Nanobody variants against Staphylococcus haemolyticus thioredoxin

The target is thioredoxin from Staphylococcus haemolyticus: MAIVKVTDSNFDENIQSGVKLVDFWATWCGPCKMIAPVLEELAGDYDGKADILKLDVDENPSTAAKFEVMSIPTLIVFKDGEPVDKVVGFQPKENLAEVLDKHL

The starting nanobody, numbered sequentially along its chain: DVQLVESGGGLVQPGGSLRLSCAASGFTLYDYTAGWFRQAPGKEREFIGAIYRKIDIAYYAVSEKGRFTISRDNSKNTLYLQMNSLRPEDTAVYYCAARRAKGLDLENLAKYDYWGQGTLVTVSS

In silico complex, binder last:
Amino acid sequence: MAIVKVTDSNFDENIQSGVKLVDFWATWCGPCKMIAPVLEELAGDYDGKADILKLDVDENPSTAAKFEVMSIPTLIVFKDGEPVDKVVGFQPKENLAEVLDKHL
Amino acid sequence: DVQLVESGGGLVQPGGSLRLSCAASGFTLYDYTAGWFRQAPGKEREFIGAIYRKIDIAYYAVSEKGRFTISRDNSKNTLYLQMNSLRPEDTAVYYCAARRAKGLDLENLAKYDYWGQGTLVTVSS
Repeated sequence: MAIVKVTDSNFDENIQSGVKLVDFWATWCGPCKMIAPVLEELAGDYDGKADILKLDVDENPSTAAKFEVMSIPTLIVFKDGEPVDKVVGFQPKENLAEVLDKHL
Repeated sequence: DVQLVESGGGLVQPGGSLRLSCAASGFTLYDYTAGWFRQAPGKEREFIGAIYRKIDIAYYAVSEKGRFTISRDNSKNTLYLQMNSLRPEDTAVYYCAARRAKGLDLENLAKYDYWGQGTLVTVSS
């Protein structure tokens, strides 16, 4: 229902099916804080269509390293376990919705 | 005639850098997930990393710790492996490979449809 927290230990399990938007973020990241309310709205709007996930890159460095996430926020759309889209930096809600809609 | 041809291998000193190339012919590399493996003497073939089809996102074995970078040049139908801070234990035959199969199991050798012949990298003082 709400944004789901994922970790190094359960990441693969959570992205293997469906459409997932993964927010790579950190607590010190100002733009990440700005995008958080946008993602909360998206989670509500896309309930049953896509899942919004978040991964703290400081707490989960293995997954961030595996995908070579060098800048935050980075948002990666996964479809059935493969990345299909990527957005770096703050985005307004309509841009993120457009990105998700391409993959539904 | 599908073919992958690696080049750029050779002798390099510890701490050095080397860029490997993998030229694809007979198919469009961008439509395939493609990556690099290596095989040291007496060892099993080991996954280094791969770049996903149709998007510039690479995925790496954690053991590489950011020393290696995979990239793709679609205009040249070529995959690259940039290797930095090379060590003697990086000595191996390096292979590029491409797969149509989807899934999370990028290190699974059996899922790769096409393989190059390999290029030898020797890191020695």

All structures and outcomes described here are computed predictions, and none is an experimental measurement.

1. The first variant is I57K/A101I/L104S. In the starting binder, I57 in CDR2 lies against target F67, I76, P83 and K86. In CDR3, A101 grazes target E82, and L104 rests on target D12, I15, Q16 and G81. The variant ranks far lower than the start, which remains the working design. No reliable binding pose emerges. Replacing two hydrophobic contact residues with a charged and a small polar one is a plausible cause, but the three mutations cannot be separated.

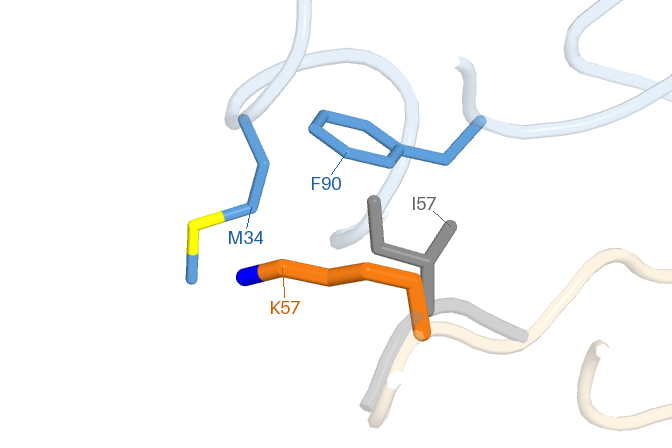
Binder I57K with target M34 and F90, the old binder overlaid on the new pose, showing the old side chain in gray, the new one in orange and target residues in blue. These views use one predicted model apiece and draw its polar contacts as dashes; the description keeps to bonds found in a majority of the models.

2. Y52F/A58T changes two CDR2 residues. Y52 sits against target E82 and P83, while A58 only brushes target K66 and F67. This variant is predicted to bind much more tightly and becomes the working design. F52 keeps the same partners without the hydroxyl, and T58 hydrogen bonds to target E68. Binder L104 also gains target F11 and F67 while leaving G81. The new bond and better hydrophobic packing may both contribute, though neither mutation is tested alone.

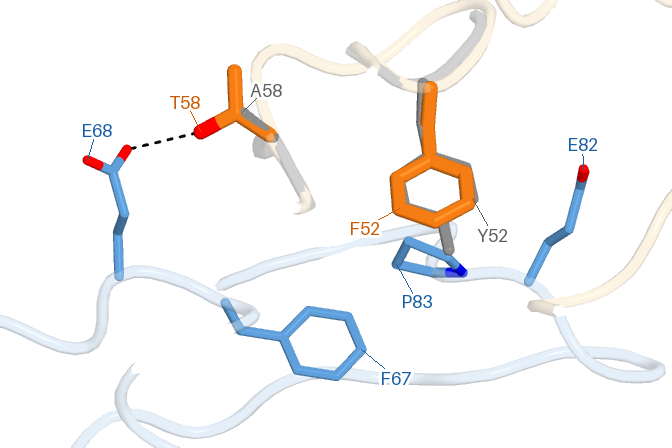
Binder Y52F/A58T with target F67, E68, E82 and P83.

3. T58E replaces the threonine that hydrogen bonds to E68, in a target loop. The calculation slightly favors it, and it is carried forward. E58 puts a negative charge near that of target E68, and binder Y59 loses a hydrogen bond to target K66. Both changes look unfavorable, so the contacts do not explain the small gain.

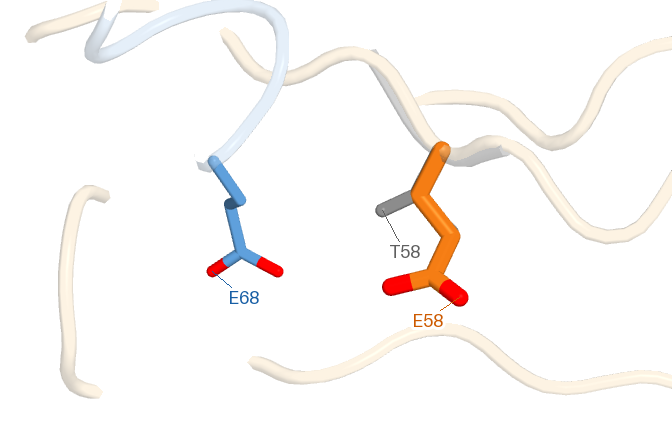
Binder T58E with target E68.

4. In T33I/R53H, both original residues face target E82: T33 in CDR1 makes marginal contact, and R53 in CDR2 forms a salt bridge. The result is a much poorer predicted binder and is set aside. I33 remains marginal, and H53 offers a hydrogen bond in place of the salt bridge. The backbone of binder G103 also bonds to target E82, but binder F52, I57 and L104 each lose some packing. Histidine is mostly neutral, so lost charge pairing is a likely cause, although T33I may share the blame.

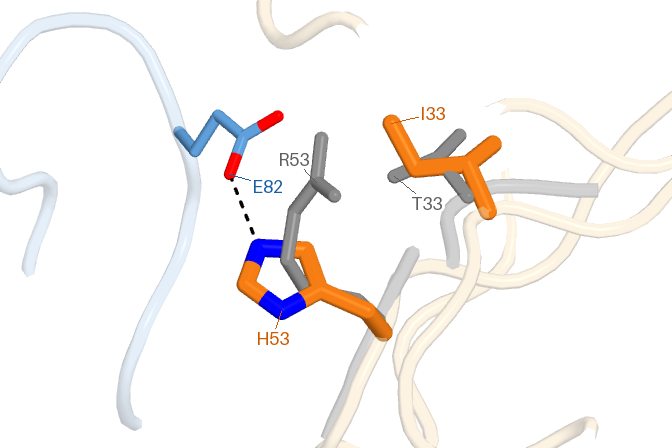
Binder T33I/R53H with target E82.

5. I55V shortens a CDR2 side chain that lies on V84 and D85 in a target strand. It ranks slightly higher and joins the working design. V55 keeps target V84 and no longer reaches D85. Perhaps the smaller branched side chain preserves the useful hydrophobic contact while leaving the aspartate more open to water.

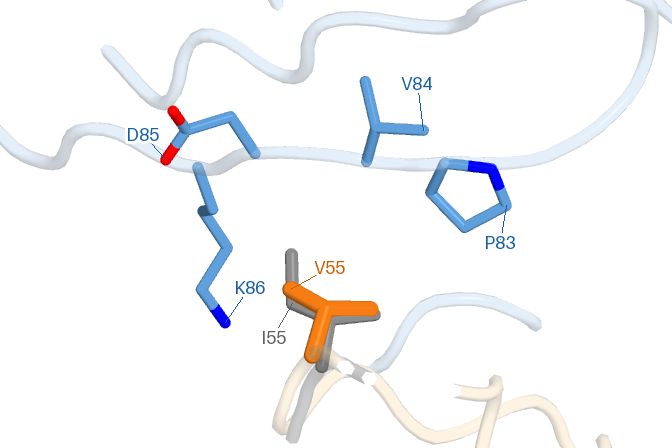
Binder I55V with target P83, V84, D85 and K86.

6. T33Y alters a CDR1 threonine that, in the current working design, hydrogen bonds to target E82. The mutation is expected to hurt considerably, so T33 stays. Y33 both bonds to and lies against target E82. Binder F52 shifts from target E82 to F67, and binder I57 loses target K86, while binder Y59 and V62 gain contacts. The large ring may disturb its neighbors, and added contacts need not mean a better fit.

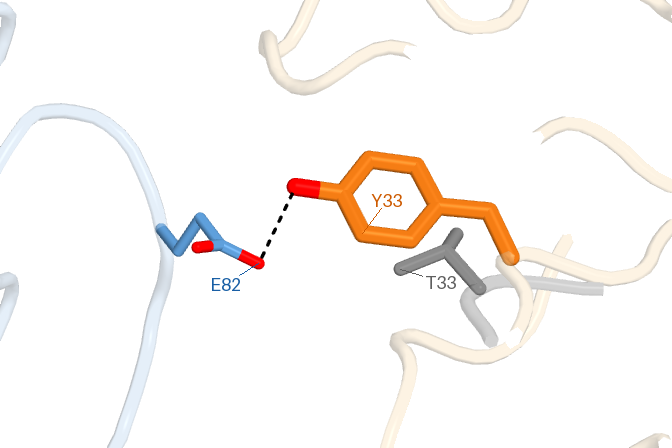
Binder T33Y with target E82.

7. R53V exchanges the arginine paired with target E82 for a short hydrophobic residue. The calculation strongly disfavors it, and R53 is retained. V53 has no stable contact with the target. Binder T33 loses its hydrogen bond, and binder I57 and L104 lose target F67 and F11 respectively, despite gains at binder V62 and G103. This single mutation supports the inference from variant 4 that position 53 needs a positive charge able to reach the glutamate.

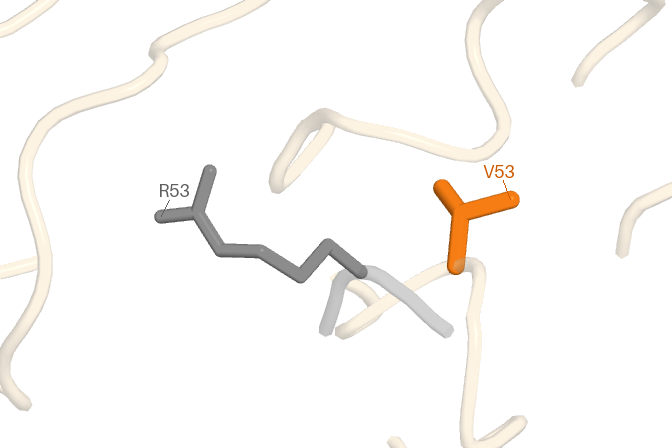
Binder R53V, with the old binder overlaid on the new pose and no target residue near enough to draw.

8. K102N changes a CDR3 lysine that rests against target E82. The variant is predicted to bind more weakly and is not kept. N102 holds that contact and adds a hydrogen bond to the backbone of target D80. Binder R53 gains packing on target E82, but binder L104 loses target D12. The new bond may not repay the loss of a positive charge beside these acidic residues, though that is only one possible reading.

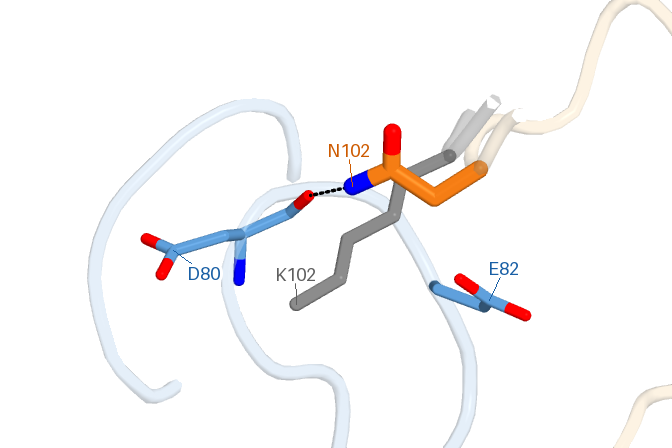
Binder K102N with target D80 and E82.

9. F52W enlarges the CDR2 ring that sits on target E82 and P83. It ranks far lower, leaving F52 in place. W52 touches the same residues, and binder Y59 gains a hydrogen bond to target K66. However, binder T33 loses its bond to target E82, and binder I57 loses target F67 and K86. The indole probably takes up too much room for the neighboring side chains to settle.

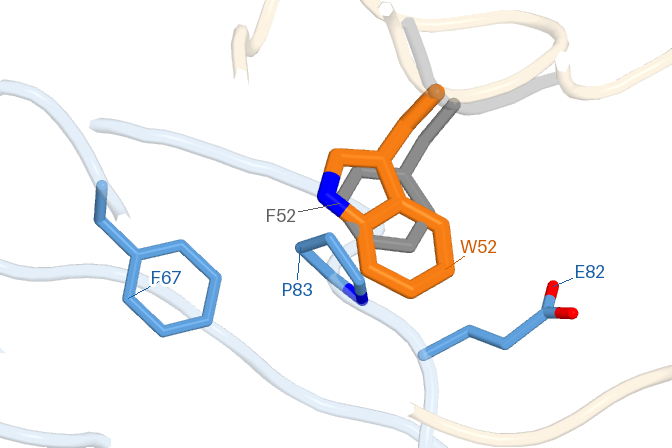
Binder F52W with target F67, E82 and P83.

10. Y30S/K54R/K102T spans all three CDRs. Y30 and K54 make no lasting target contact, and K102 lies against target E82. The ranking is essentially unchanged, and the working design stays as it is. S30 and R54 remain out of contact, while T102 still meets target E82. Lysine is therefore not indispensable at 102 in this combination, so charge alone may not account for variant 8. Offsetting effects among the mutations are also possible.

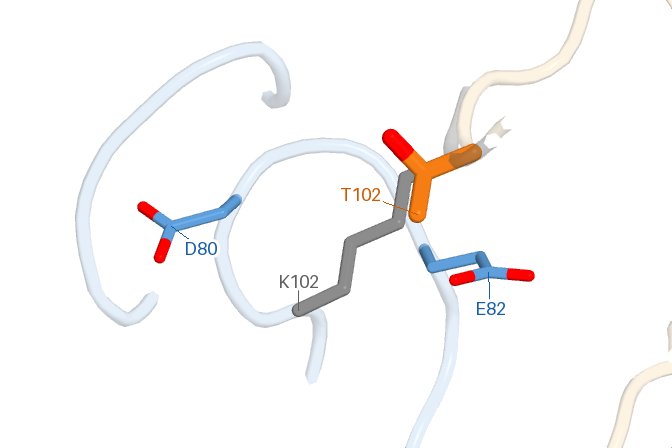
Binder K102T with target D80 and E82.

11. Y30N/E58T/K102P changes the noncontacting Y30, the E58 near target E68, and the K102 beside target E82. This is a poorer predicted binder, and none of it is carried forward. N30 stays out of contact, T58 restores the hydrogen bond to target E68, and P102 touches target E82. Binder Y59 gains a bond to target K66, but binder T33 and F52 lose their interactions with target E82, and binder I57 loses target K86. Proline may constrain CDR3 unfavorably, although its effect is not isolated.

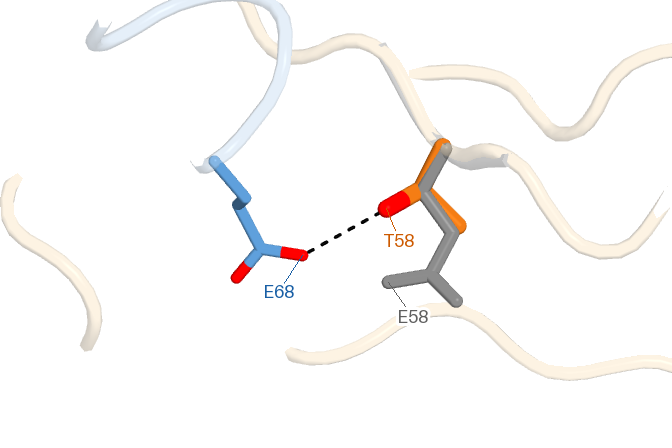
Binder E58T with target E68.

12. Y59Q/L104E changes two residues facing the target's helices. Y59 in CDR2 covers target K66 and F67, and L104 in CDR3 nestles against target F11, D12, I15 and F67. Predicted binding is much weaker, and the variant is dropped. Q59 keeps only target K66. E104 retains target I15 and F67 and gains a salt bridge to K66 and a backbone hydrogen bond to G81, but it loses F11 and approaches the like-charged D12. The new polar interactions probably cannot pay for reduced cover of this hydrophobic patch, though the cost cannot be assigned to either mutation.

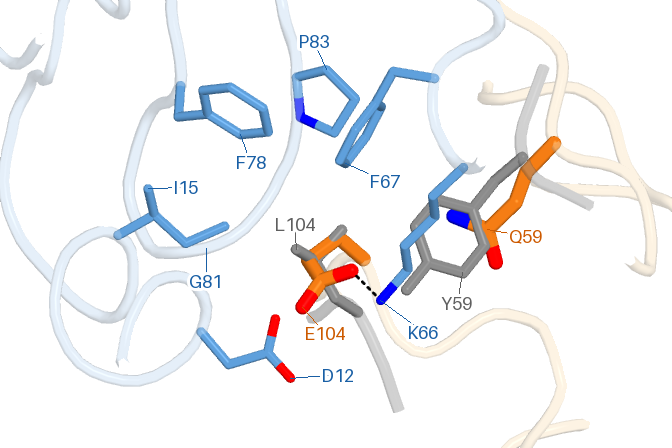
Binder Y59Q/L104E with target D12, I15, K66, F67, F78, G81 and P83.

13. K102P/E107K lies within CDR3, where K102 contacts target E82 and E107 has no stable partner on the target. The pair is disfavored by the calculation and is not adopted. P102 still touches target E82, and K107 makes no lasting contact. As in variant 11, binder T33 and F52 lose their interactions with target E82, and here binder L104 also loses target D12. The repetition points toward proline, although it is again accompanied by another mutation.

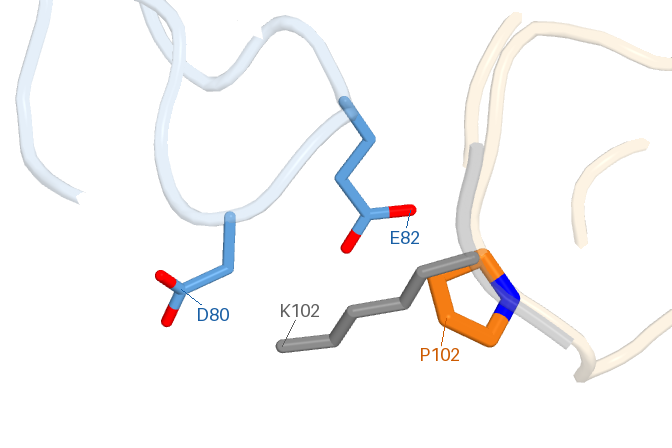
Binder K102P with target D80 and E82.

14. I57Y/E58Y/G103N enlarges three residues. In CDR2, I57 contacts target F67, P83, D85 and K86, and E58 lies near target E68. G103 in CDR3 skims target G81 and E82. The variant ranks far lower and is discarded. Its placement on the target is too uncertain for new contacts to be read. Crowding is plausible, and position 57 also changes in variant 1, but neither variant isolates it.

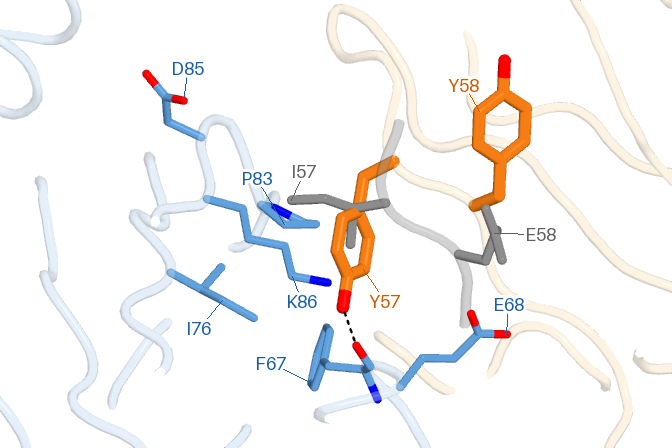
Binder I57Y/E58Y with target F67, E68, I76, P83, D85 and K86.

15. E58T/A110G/Y112W replaces the glutamate near target E68 and two CDR3 residues with no lasting target contact. The combination is expected to help and becomes the working design. T58 hydrogen bonds to target E68, G110 and W112 remain out of contact, and binder T33 loses its bond to target E82. Relief of charge repulsion is a tempting explanation, but variant 3 slightly favors glutamate over threonine here, so the CDR3 mutations may matter.

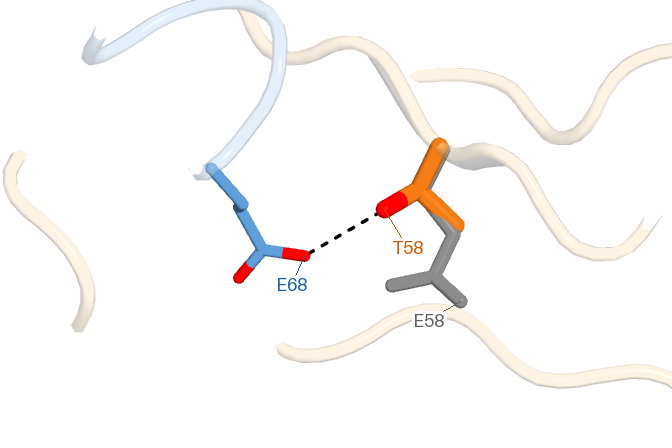
Binder E58T with target E68.

16. R53K substitutes lysine for the arginine that now both lies against target E82 and forms a salt bridge with it. The variant is predicted to bind more weakly, so arginine stays. K53 keeps the salt bridge but not the packing. Binder F52 also loses target E82, and binder L104 loses target D12. Charge seems to be only part of the requirement, with arginine's reach and flat guanidinium group probably fitting better.

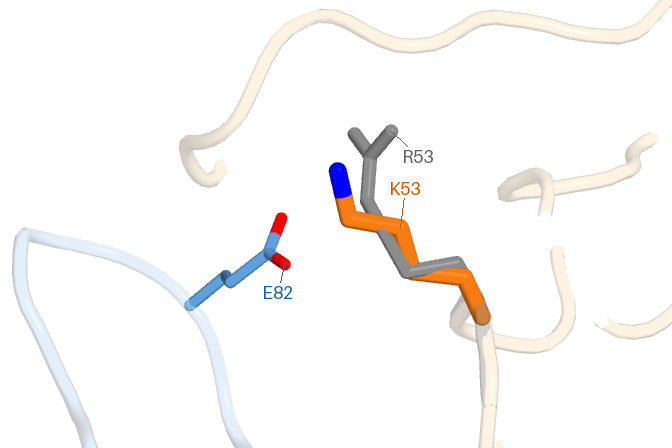
Binder R53K with target E82.

17. W112Y restores the original residue at a CDR3 position with no stable target contact. It ranks lower, and W112 is kept. Y112 is likewise out of contact, while binder T33 and Y59 gain hydrogen bonds and binder I57 loses target K86. This reversal isolates a contribution from tryptophan that direct contacts do not explain. An effect on the shape of CDR3 is one possibility.

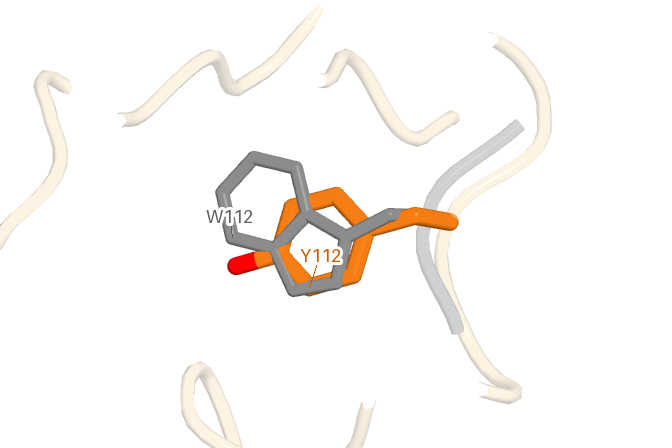
Binder W112Y, with no target residue near enough to draw.

The best design overall is variant 15, which carries Y52F/I55V/A58T/A110G/Y112W relative to the start. It ranks far higher than the start, and its interface is predicted with confidence.

Its sequence is: DVQLVESGGGLVQPGGSLRLSCAASGFTLYDYTAGWFRQAPGKEREFIGAIFRKVDITYYAVSEKGRFTISRDNSKNTLYLQMNSLRPEDTAVYYCAARRAKGLDLENLGKWDYWGQGTLVTVSS

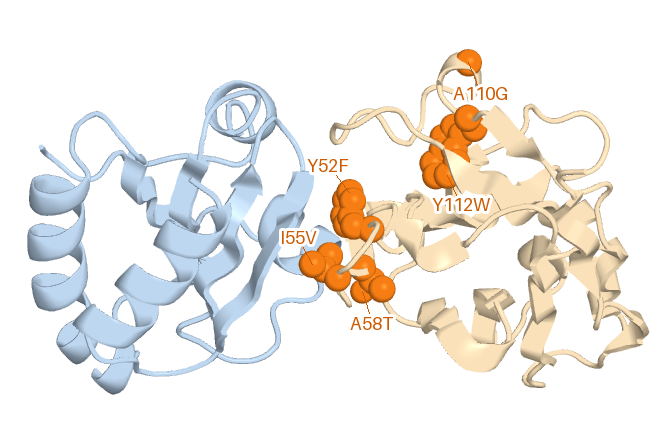
The whole final complex, with the target in pale blue, the binder in pale orange and side chains that differ from the start as orange spheres.

Against this target, the predictions favor an interface carried by CDR2 and part of CDR3. Around target E82 and P83, they favor arginine at binder position 53 and phenylalanine at 52. Lysine at 53 is poorer, while valine there or tryptophan at 52 is much poorer. Nearby, binder position 33 does much better with threonine than tyrosine. Position 102 suits lysine and may tolerate threonine, whereas asparagine and both proline-containing variants rank lower.

The predictions also favor keeping hydrophobic side chains on the neighboring surface: binder L104 on target F11, I15 and F67, binder Y59 on target K66 and F67, and binder I57 on target P83 and K86. Variants that put charged or more polar residues at these positions rank far lower, although all carry several mutations. The binder framework adds contacts that no variant tests, with Y60 bonding backbone to backbone with target K66 and binder V62 resting against the same residue.

Preferences are milder at binder position 55, where valine has a slight edge, and at 58, which accepts threonine or glutamate. Tryptophan is favored at 112 despite making no stable target contact. Overall, the predictions favor preserving the arginine salt bridge and closely fitted hydrophobic contacts, and they disfavor trading these for extra bulk or new polar bonds.